# An antibody interface on a DUF861 protein

The starting design is an antibody Fv modelled against a DUF861 domain-containing protein from an unclassified Mycolicibacterium. All structures and binding changes here are computed predictions, not experimental observations.

Target, possibly a single domain: MKGSAMNVAAGQFRLEDAVLEPFELGPDALISGDPKLEIVALHRTADGTVLAGLFRSTPGEYYVSTPGDEVTLVRKGRLIITADDGSVVDVRSGDVYTLAKGVRYTFKVVEDLEDYFVSSNIDGPAS

Starting design: VH: QVQLTESGPGLVAPSQSLSITCTVSGFELYFFSVHWVRQPPGKGLEWLVVIQQAGDTFYNSALKSRLSISKDNSKSQVFLKMNSLQTDDTAMYYCARGDPFAYWGQGTTLTVSS VL: DIELTQSPATLSVTPGDSVSLSCRASQSVGDKLHWYQQKSHESPRLLIKYADELLSGIPSRFSGSGSGTDFTLSINSVETEDFGMYFCQQSKGYPLTFGGGTKLEIK

Co-folded model of the target and the binder:
């Protein structure tokens, strides 16, 4: 096993200690409102294909496209997600939602949102 | 400790092409957009292009036909290419993380001269 | 494109003076207006985001105000380290644009 090593130590992240940074919402992405978005990476796998993080948004409506396939736990708030085919989900604290890599969604944040997410298949084929 | 560092050719002849690399550390390219901004000597700042988190790109319309941007998330690198260089493309070229631009590279000078 | 016009082009002051720098947009940018300082041979430094939000680590003598089309950067009691160029930048729409700058220089 020459040329690569696996880190086997377990990691720990205290979400309440996380320091989020402002997340840029490009001008073509905003639909309505004046949402303030924040994000932080908590962990990235050594090969870069999986990333876990924390996301926050105040109320507003905007387009979202993600660099990976997402599985997301809503920790706080309410979010309405509309896909281009017109399908709609309405998620609240305790719900889990998913986003497909490279697909554009419309996010309508109804109540101050905090999400814990895992993004996978980053830099891989579109699913 | 967010850091961005530009590297480029320095001196290029007119009509040639430019390639500049921005290498980043301390943050993930799949979380933050990276922009290119240039500044001719003694002049103001001109925004060129952005590559967004998911790979979407938006260009300064005046330069769109000559510019391209791409990135490699796993190498933490963003690439700027500009074709058909002219002497008035002489400038300092910066990469910067997401607007508003709280983090800038130190810049790399491009001189376009015969 | 949204044009930003900064005035005055040059502002000559003595340390201790208070000054205001103007940025006017050709159309409304809401609060999507940011201010940068640039000293000789350095990269720009973000001072104020979203018209009036002072970045951490920036002295409280800097403040911003305005919305829509008219914006002001104020420096209360200029210090010697404040001399340099000041740029405004809008993020309301692509292309992102900068003002032409105001040079703050010692009288």
């Amino acid at each position: 096993m020459k040329g690569s090593a696996m880190n086997v130590a377990a990691g720990q992240f205290r979400l309440e200690d996380a320091v989020l940074e402002p997340f840029e919402l490009g001008p073509d992405a905003l639909i309505s409102g004046d949402p303030k978005l924040e994000i932080v990476a908590l962990h990235r796998t050594a090969d870069g294909t999986v990333l876990a993080g924390l996301f926050r948004s105040t109320p507003g409506e905007y387009y979202v496209s993600t660099p990976g396939d997402e599985v997301t736990l809503v920790r706080k708030g309410r979010l309405i997600i509309t896909a281009d085919d017109g399908s709609v989900v309405d998620v609240r604290s305790g719900d889990v939602y998913t986003l497909a890599k490279g697909v554009r969604y419309t996010f309508k944040v109804v109540e101050d949102l905090e999400d814990y997410f895992v993004s996978s298949n980053i830099d891989g084929p579109a699913s | 400790q967010v850091q961005l560092t530009e590297s480029g050719p320095g001196l290029v002849a007119p009509s040639q092409s430019l390639s500049i690399t921005c290498t980043v550390s301390g943050f993930e390219l799949y979380f933050f957009s990276v922009h290119w901004v240039r500044q001719p000597p003694g002049k103001g700042l001109e925004w060129l292009v952005v590559i967004q988190q998911a790979g979407d790109t938006f260009y300064n319309s005046a330069l769109k036909s000559r510019l391209s941007i791409s990135k490699d998330n796993s190498k933490s690198q963003v690439f700027l290419k500009m074709n058909s260089l002219q002497t008035d493309d002489t400038a300092m070229y910066y990469c910067a993380r997401g607007d508003p631009f709280a983090y800038w590279g130190q810049g790399t000078t491009l001189t376009v001269s015969s | 494109d949204i044009e930003l016009t900064q005035s005055p082009a040059t502002l000559s002051v003595t340390p201790g003076d208070s000054v205001s720098l103007s940025c006017r947009a050709s159309q409304s940018v809401g609060d999507k207006l940011h201010w940068y300082q640039q000293k000789s041979h350095e990269s720009p430094r973000l001072l104020i985001k979203y018209a009036d939000e002072l970045l951490s680590g920036i002295p409280s003598r800097f403040s911003g105000s305005g919305s829509g089309t008219d914006f002001t950067l104020s420096i209360n009691s200029v210090e010697t380290e404040d001399f340099g160029m000041y740029f405004c930048q809008q993020s309301k729409g692509y292309p992102l644009t900068f003002g032409g700058g105001t040079k703050l220089e010692i009288k």

The prefixes H: and L: mark the binder's heavy and light chains, and unprefixed residues belong to the target. Numbering is sequential along each chain.

CDR-H1 lies across the target's strands, with H:Phe31 on a hydrophobic patch around Ile39 and Leu51, and H:Glu28 paired with Arg44. CDR-H2 touches Phe23, Ser65 and Thr66. H:Arg97 forms a salt bridge with Glu21, and L:Tyr94 rests on Pro27 and Asp28. Each design is compared with the baseline, the best design so far.

## CDR-H1 and the target's Pro27 loop

Problem: Does changing H:tyrosine 103 to arginine and L:tyrosine 94 to serine weaken the interaction?

Solution: Yes, the prediction is far weaker, and the baseline stands. No reliable pose emerges. H:Tyr103 has no steady target contact, while L:Tyr94 covers Pro27 and Asp28. Losing that ring is a plausible cause, but this design cannot separate the substitutions.

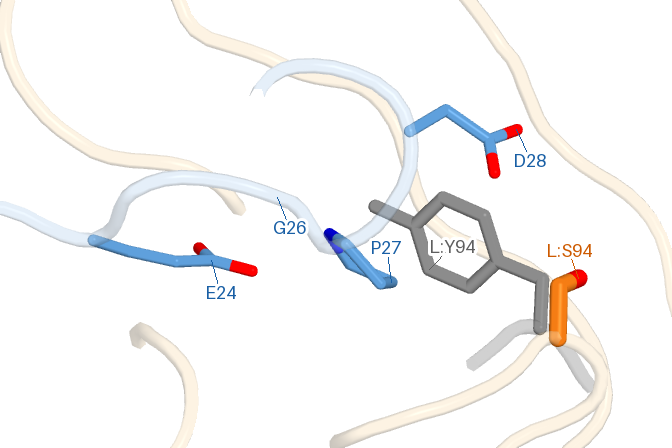
L:tyrosine 94 to serine, overlaid on the earlier pose near Pro27 and Asp28, with the old side chain gray, the new one orange and target residues blue. Each close-up shows one of several predicted models, with close polar atoms joined by dashes; only those that persist from model to model count as bonds in the text.

Problem: Does H:glutamate 28 to aspartate impair binding?

Solution: No, predicted binding improves, and this becomes the baseline. The shorter acid keeps the Arg44 salt bridge but leaves Leu51. Nearby, H:Tyr30 trades hydrogen bonds with Arg44 and the Gly48 backbone for bonds with Glu70 and Ser119. That rearrangement may supply the gain.

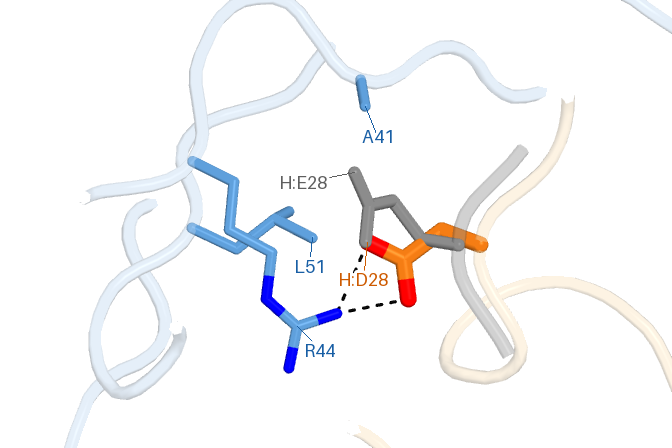
H:glutamate 28 to aspartate, with Ala41, Arg44 and Leu51.

Problem: Will H:tyrosine 30 to arginine let the binder engage more strongly?

Solution: No, far less strongly in the model, so it is discarded. Tyrosine lies against Leu51, Pro67, Phe117 and Ile122, whereas arginine yields no dependable pose. A positive charge probably fits poorly on this nonpolar surface close to Arg44.

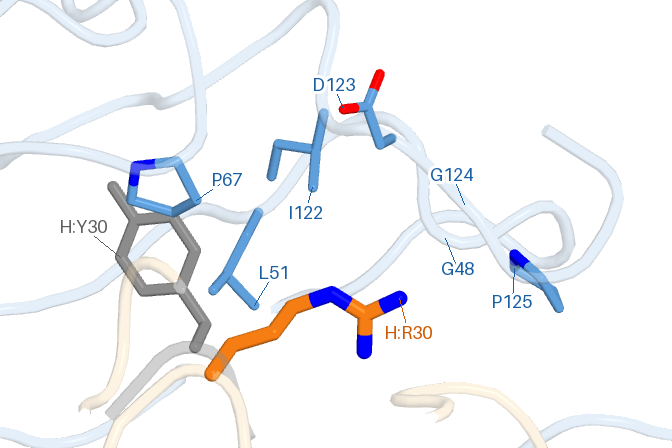
H:tyrosine 30 to arginine, with Leu51, Pro67 and Ile122.

Problem: Would L:tyrosine 94 to asparagine make binding worse or better?

Solution: Far worse, by prediction, and tyrosine stays. The model cannot place this binder with confidence. Aromatic rings stack well on proline, and a small amide probably cannot replace that cover over Pro27.

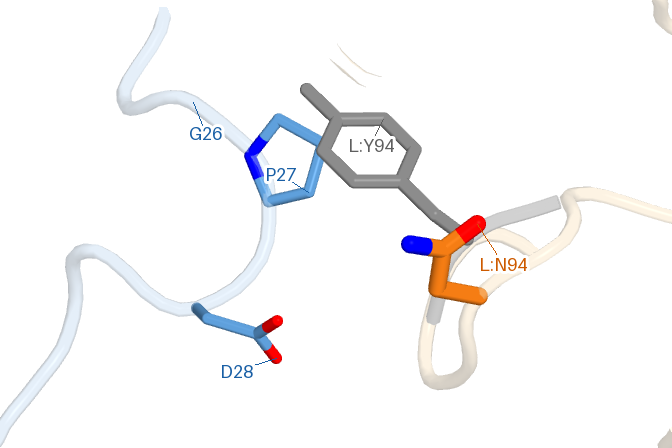
L:tyrosine 94 to asparagine, with Gly26, Pro27 and Asp28.

Problem: Briefly, how do H:tyrosine 30 to threonine and H:phenylalanine 31 to leucine affect binding?

Solution: Together they improve predicted binding, and both enter the baseline. H:Thr30 keeps only Pro67 among tyrosine's partners, and H:Leu31 keeps Ile39, Ala41 and Leu51. Elsewhere, H:Phe32 gains packing on Ile39 and H:Asn73 a hydrogen bond to Asp123. Smaller side chains may let the loop settle better, though neither can be credited alone.

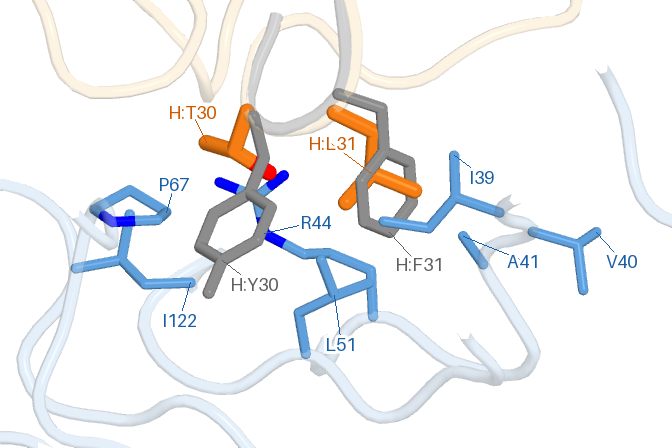
H:tyrosine 30 to threonine and H:phenylalanine 31 to leucine, with Ile39, Ala41, Leu51 and Pro67.

## CDR-H3 and the hydrophobic patch

Problem: What does H:aspartate 99 to leucine do to affinity?

Solution: It raises predicted affinity and joins the baseline. Aspartate only grazes Glu24, while leucine packs against it and makes a backbone-to-backbone hydrogen bond. The gain could reflect these contacts or the removal of a negative charge beside a target acid.

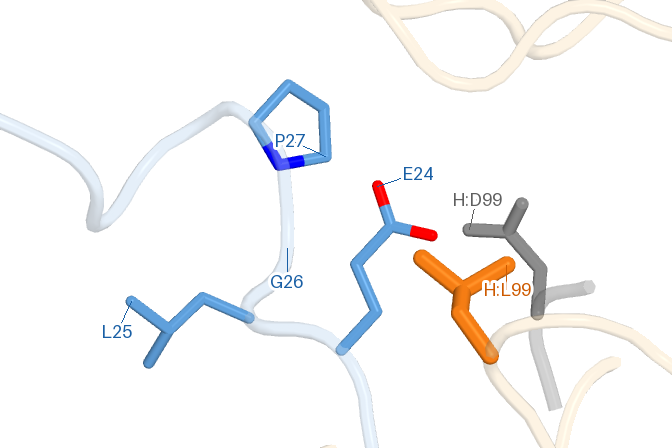
H:aspartate 99 to leucine, with Glu24 through Pro27.

Problem: Does changing H:leucine 99 to serine and L:glycine 93 to alanine weaken the interaction?

Solution: No, the modelled interaction is essentially unaffected, and neither is adopted. Serine loses the packing and backbone bond with Glu24. L:Ala93, like glycine, merely brushes Pro27. The substitutions could each be neutral or could offset one another.

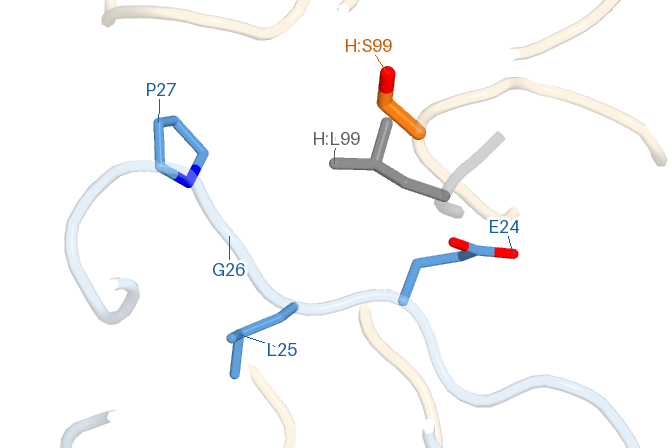
H:leucine 99 to serine, with Glu24 through Pro27.

Problem: Does H:leucine 99 to serine alone impair binding?

Solution: No, predicted binding is left intact, and the baseline keeps leucine. Serine again makes only a glancing contact with Glu24. Since two such different uncharged residues perform alike, the earlier gain probably comes from removing aspartate's charge.

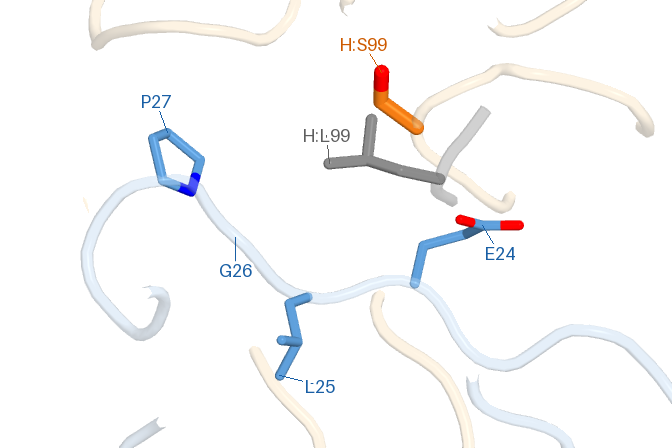
H:leucine 99 to serine as a single substitution, with Glu24 through Pro27.

Problem: Will H:leucine 31 to arginine give a stronger hold on the target?

Solution: No, the predicted hold is far weaker, so leucine remains. In the current baseline it contacts Ile39, Val40, Ala41, Leu51 and Phe117; with arginine, no trustworthy pose appears. This patch accommodates phenylalanine and leucine, so the likely obstacle is burying a charge.

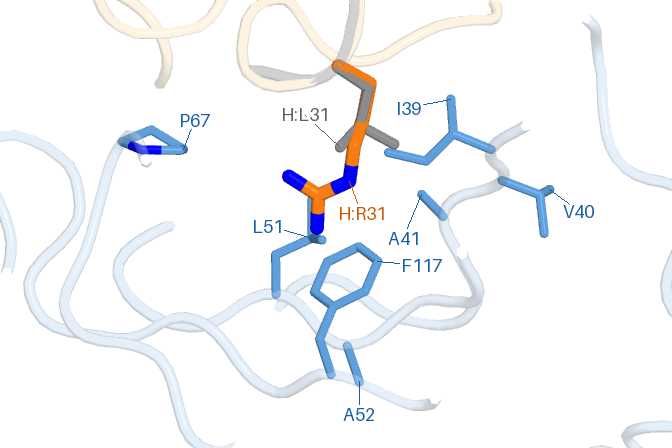
H:leucine 31 to arginine, overlaid on the earlier pose near Ile39, Ala41, Leu51 and Phe117.

Problem: Would H:arginine 97 to aspartate make this a worse binder or a better one?

Solution: Far worse in the model, and it is dropped. Arginine pairs with Glu21, while the aspartate design has no reliable pose. Reversing the charge presumably turns attraction into repulsion.

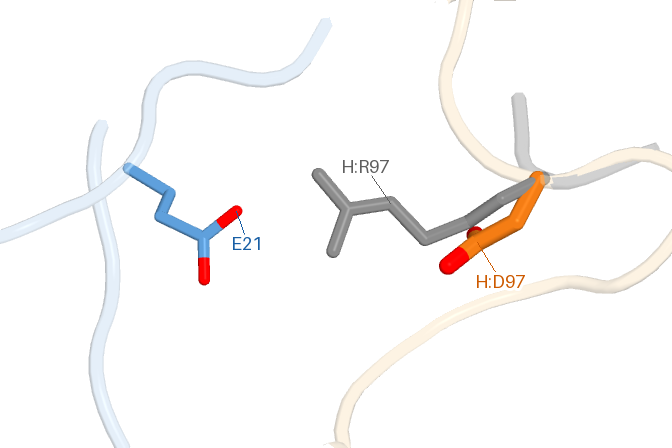
H:arginine 97 to aspartate, overlaid on the earlier pose near Glu21.

## Around Pro27 and Pro67

Problem: In brief, what do H:threonine 30 to leucine and L:leucine 96 to valine mean for binding?

Solution: They impair predicted binding, and neither is kept. H:Leu30 reaches beyond Pro67 to Arg44, Leu51 and Ile122, but the shorter L:Val96 loses Pro27. H:Ala54 also leaves Ser65, and L:Tyr94 loses a hydrogen bond it now makes to Asp28. Either substitution could be responsible, and the added packing does not make up the loss.

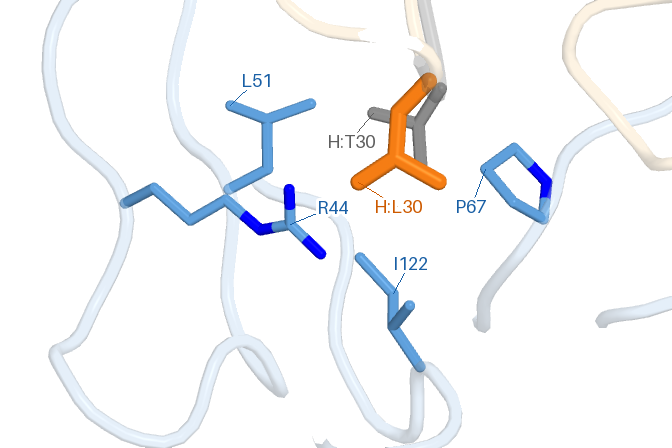
H:threonine 30 to leucine, with Arg44, Leu51, Pro67 and Ile122.

Problem: What does L:tyrosine 94 to phenylalanine do to affinity?

Solution: It reduces predicted affinity, so tyrosine stays. The ring still covers Pro27 and Asp28, but without a hydroxyl it cannot hydrogen-bond to Asp28. H:Leu31 also loses Val40. The setback is milder than with asparagine, suggesting that ring and hydroxyl both contribute.

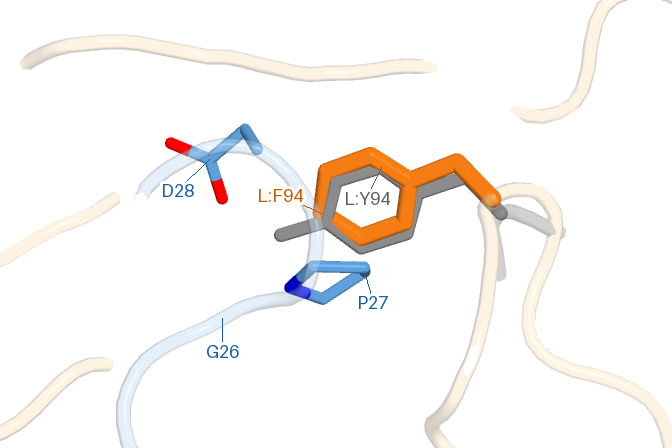
L:tyrosine 94 to phenylalanine, with Pro27 and Asp28.

Problem: Does H:alanine 54 to serine weaken the interaction?

Solution: Yes, the computed interaction is far weaker, and alanine is retained. Its methyl sits against Ser65 and Thr66, whereas serine hardly reaches Ser65. L:Asp31 gains a salt bridge with Lys36, but L:Tyr50 loses its hydrogen bond to Glu24 and H:Leu31 loses Val40. The hydroxyl may disturb a snug fit, although the contacts do not fully explain so large a drop.

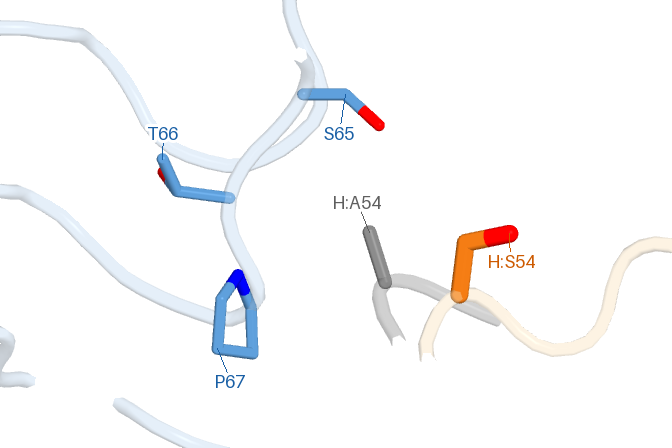
H:alanine 54 to serine, with Ser65, Thr66 and Pro67.

## The heavy-chain loops and the target's charged residues

Problem: Does changing H:aspartate 28 to glutamine and H:glutamine 53 to tryptophan impair binding?

Solution: Yes, predicted binding is severely impaired, and both are discarded. H:Gln28 loses the Arg44 salt bridge. H:Gln53 only skims Phe23 and Pro67, but tryptophan lands on Ile39, Val40, Ala41 and Leu51, the patch H:Leu31 uses. The pose shifts, and H:Phe32 loses Glu21 and Phe23. The missing charge, competition for the patch, or both could be the cause.

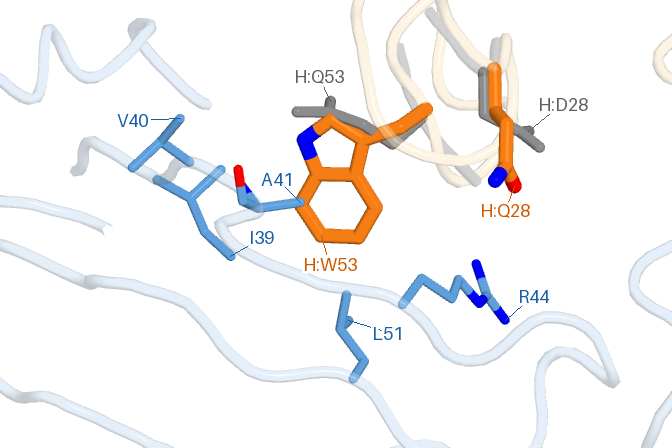
H:aspartate 28 to glutamine and H:glutamine 53 to tryptophan, with the old binder overlaid on the new pose near Ile39, Arg44 and Leu51.

Problem: Will H:phenylalanine 32 to leucine let the binder engage more strongly?

Solution: No, modelled engagement is far weaker, and the baseline holds. Phenylalanine spans Glu21, Phe23 and Ile39, while leucine reaches only Phe23. Hydrophobicity alone seems insufficient here; the broad ring probably bridges the target's loop and strand.

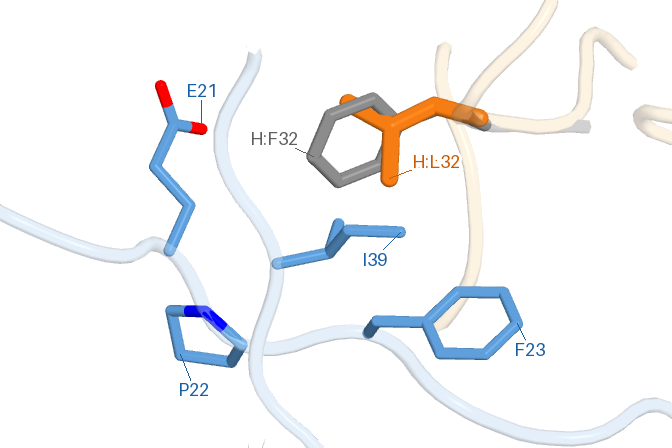
H:phenylalanine 32 to leucine, with Glu21, Phe23 and Ile39.

Problem: Would H:proline 100 to lysine with H:tyrosine 103 to histidine make binding worse or better?

Solution: Worse, by prediction, so neither is carried forward. Lysine turns proline's faint contact with Glu24 into a salt bridge, while histidine loses tyrosine's slight touch on Glu21. H:Leu99 gains Gly26 and Pro27 but loses its backbone bond to Glu24. Removing proline may loosen the loop, though the histidine could also be responsible.

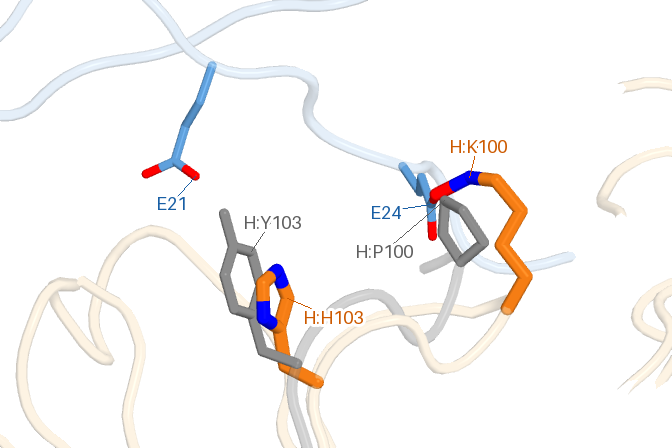
H:proline 100 to lysine and H:tyrosine 103 to histidine, with Glu21 and Glu24.

Problem: Briefly, how does H:phenylalanine 58 to proline affect binding?

Solution: It impairs predicted binding and is not kept. Phenylalanine rests against Asp28, whereas proline makes no lasting contact. H:Gln52 and L:Tyr94 both lose their hydrogen bonds to Asp28. The ring may support those bonds, or proline may distort the backbone.

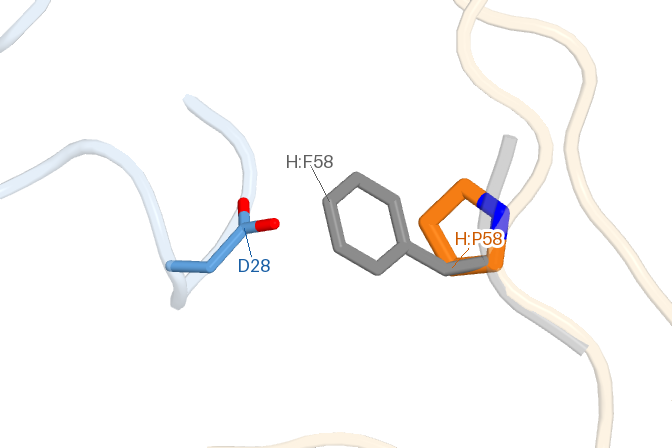
H:phenylalanine 58 to proline, with Asp28.

## What this target wants

The best design carries H:glutamate 28 to aspartate, H:tyrosine 30 to threonine, H:phenylalanine 31 to leucine and H:aspartate 99 to leucine. Its interface is modelled with confidence, and it is predicted to bind far better than the starting design.

Final design: VH: QVQLTESGPGLVAPSQSLSITCTVSGFDLTLFSVHWVRQPPGKGLEWLVVIQQAGDTFYNSALKSRLSISKDNSKSQVFLKMNSLQTDDTAMYYCARGLPFAYWGQGTTLTVSS VL: DIELTQSPATLSVTPGDSVSLSCRASQSVGDKLHWYQQKSHESPRLLIKYADELLSGIPSRFSGSGSGTDFTLSINSVETEDFGMYFCQQSKGYPLTFGGGTKLEIK

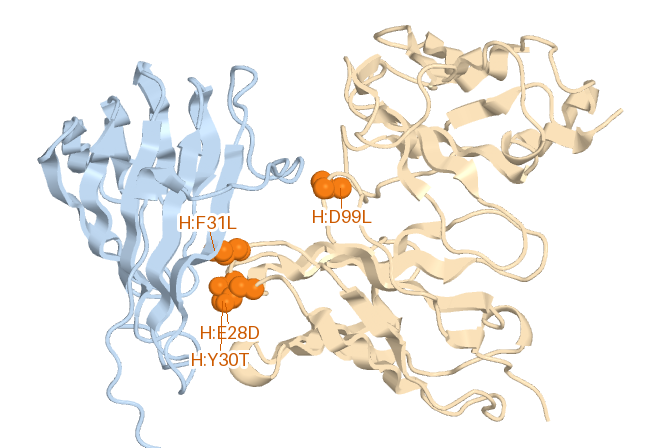
The whole final complex, with the target pale blue, the binder pale orange and the side chains that differ from the start shown as orange spheres.

On the strands, the predictions favor a short acid, H:Asp28, facing Arg44, and a hydrophobic H:Leu31, paired with a small H:Thr30, over the Ile39 and Leu51 patch. H:Phe32 supplies a ring spanning Glu21, Phe23 and Ile39, while H:Ala54 fits a methyl against Ser65 and Thr66.

Along the acidic loop, they favor the positive H:Arg97 opposite Glu21 and an uncharged residue at H:99, either leucine or serine. Glu24 also has polar partners in L:Lys32, L:Tyr50 and L:Ser91. Around Pro27 and Asp28, the preference is for the ring and hydroxyl of L:Tyr94, with H:Phe58 alongside.

The predictions argue against arginine at H:30 or H:31, acids facing Glu21 or Glu24, a hydroxyl at H:54, and loss of the rings at H:32, H:58 or L:94. Extra packing or a new salt bridge is no guarantee of better predicted binding when established contacts are lost along the way.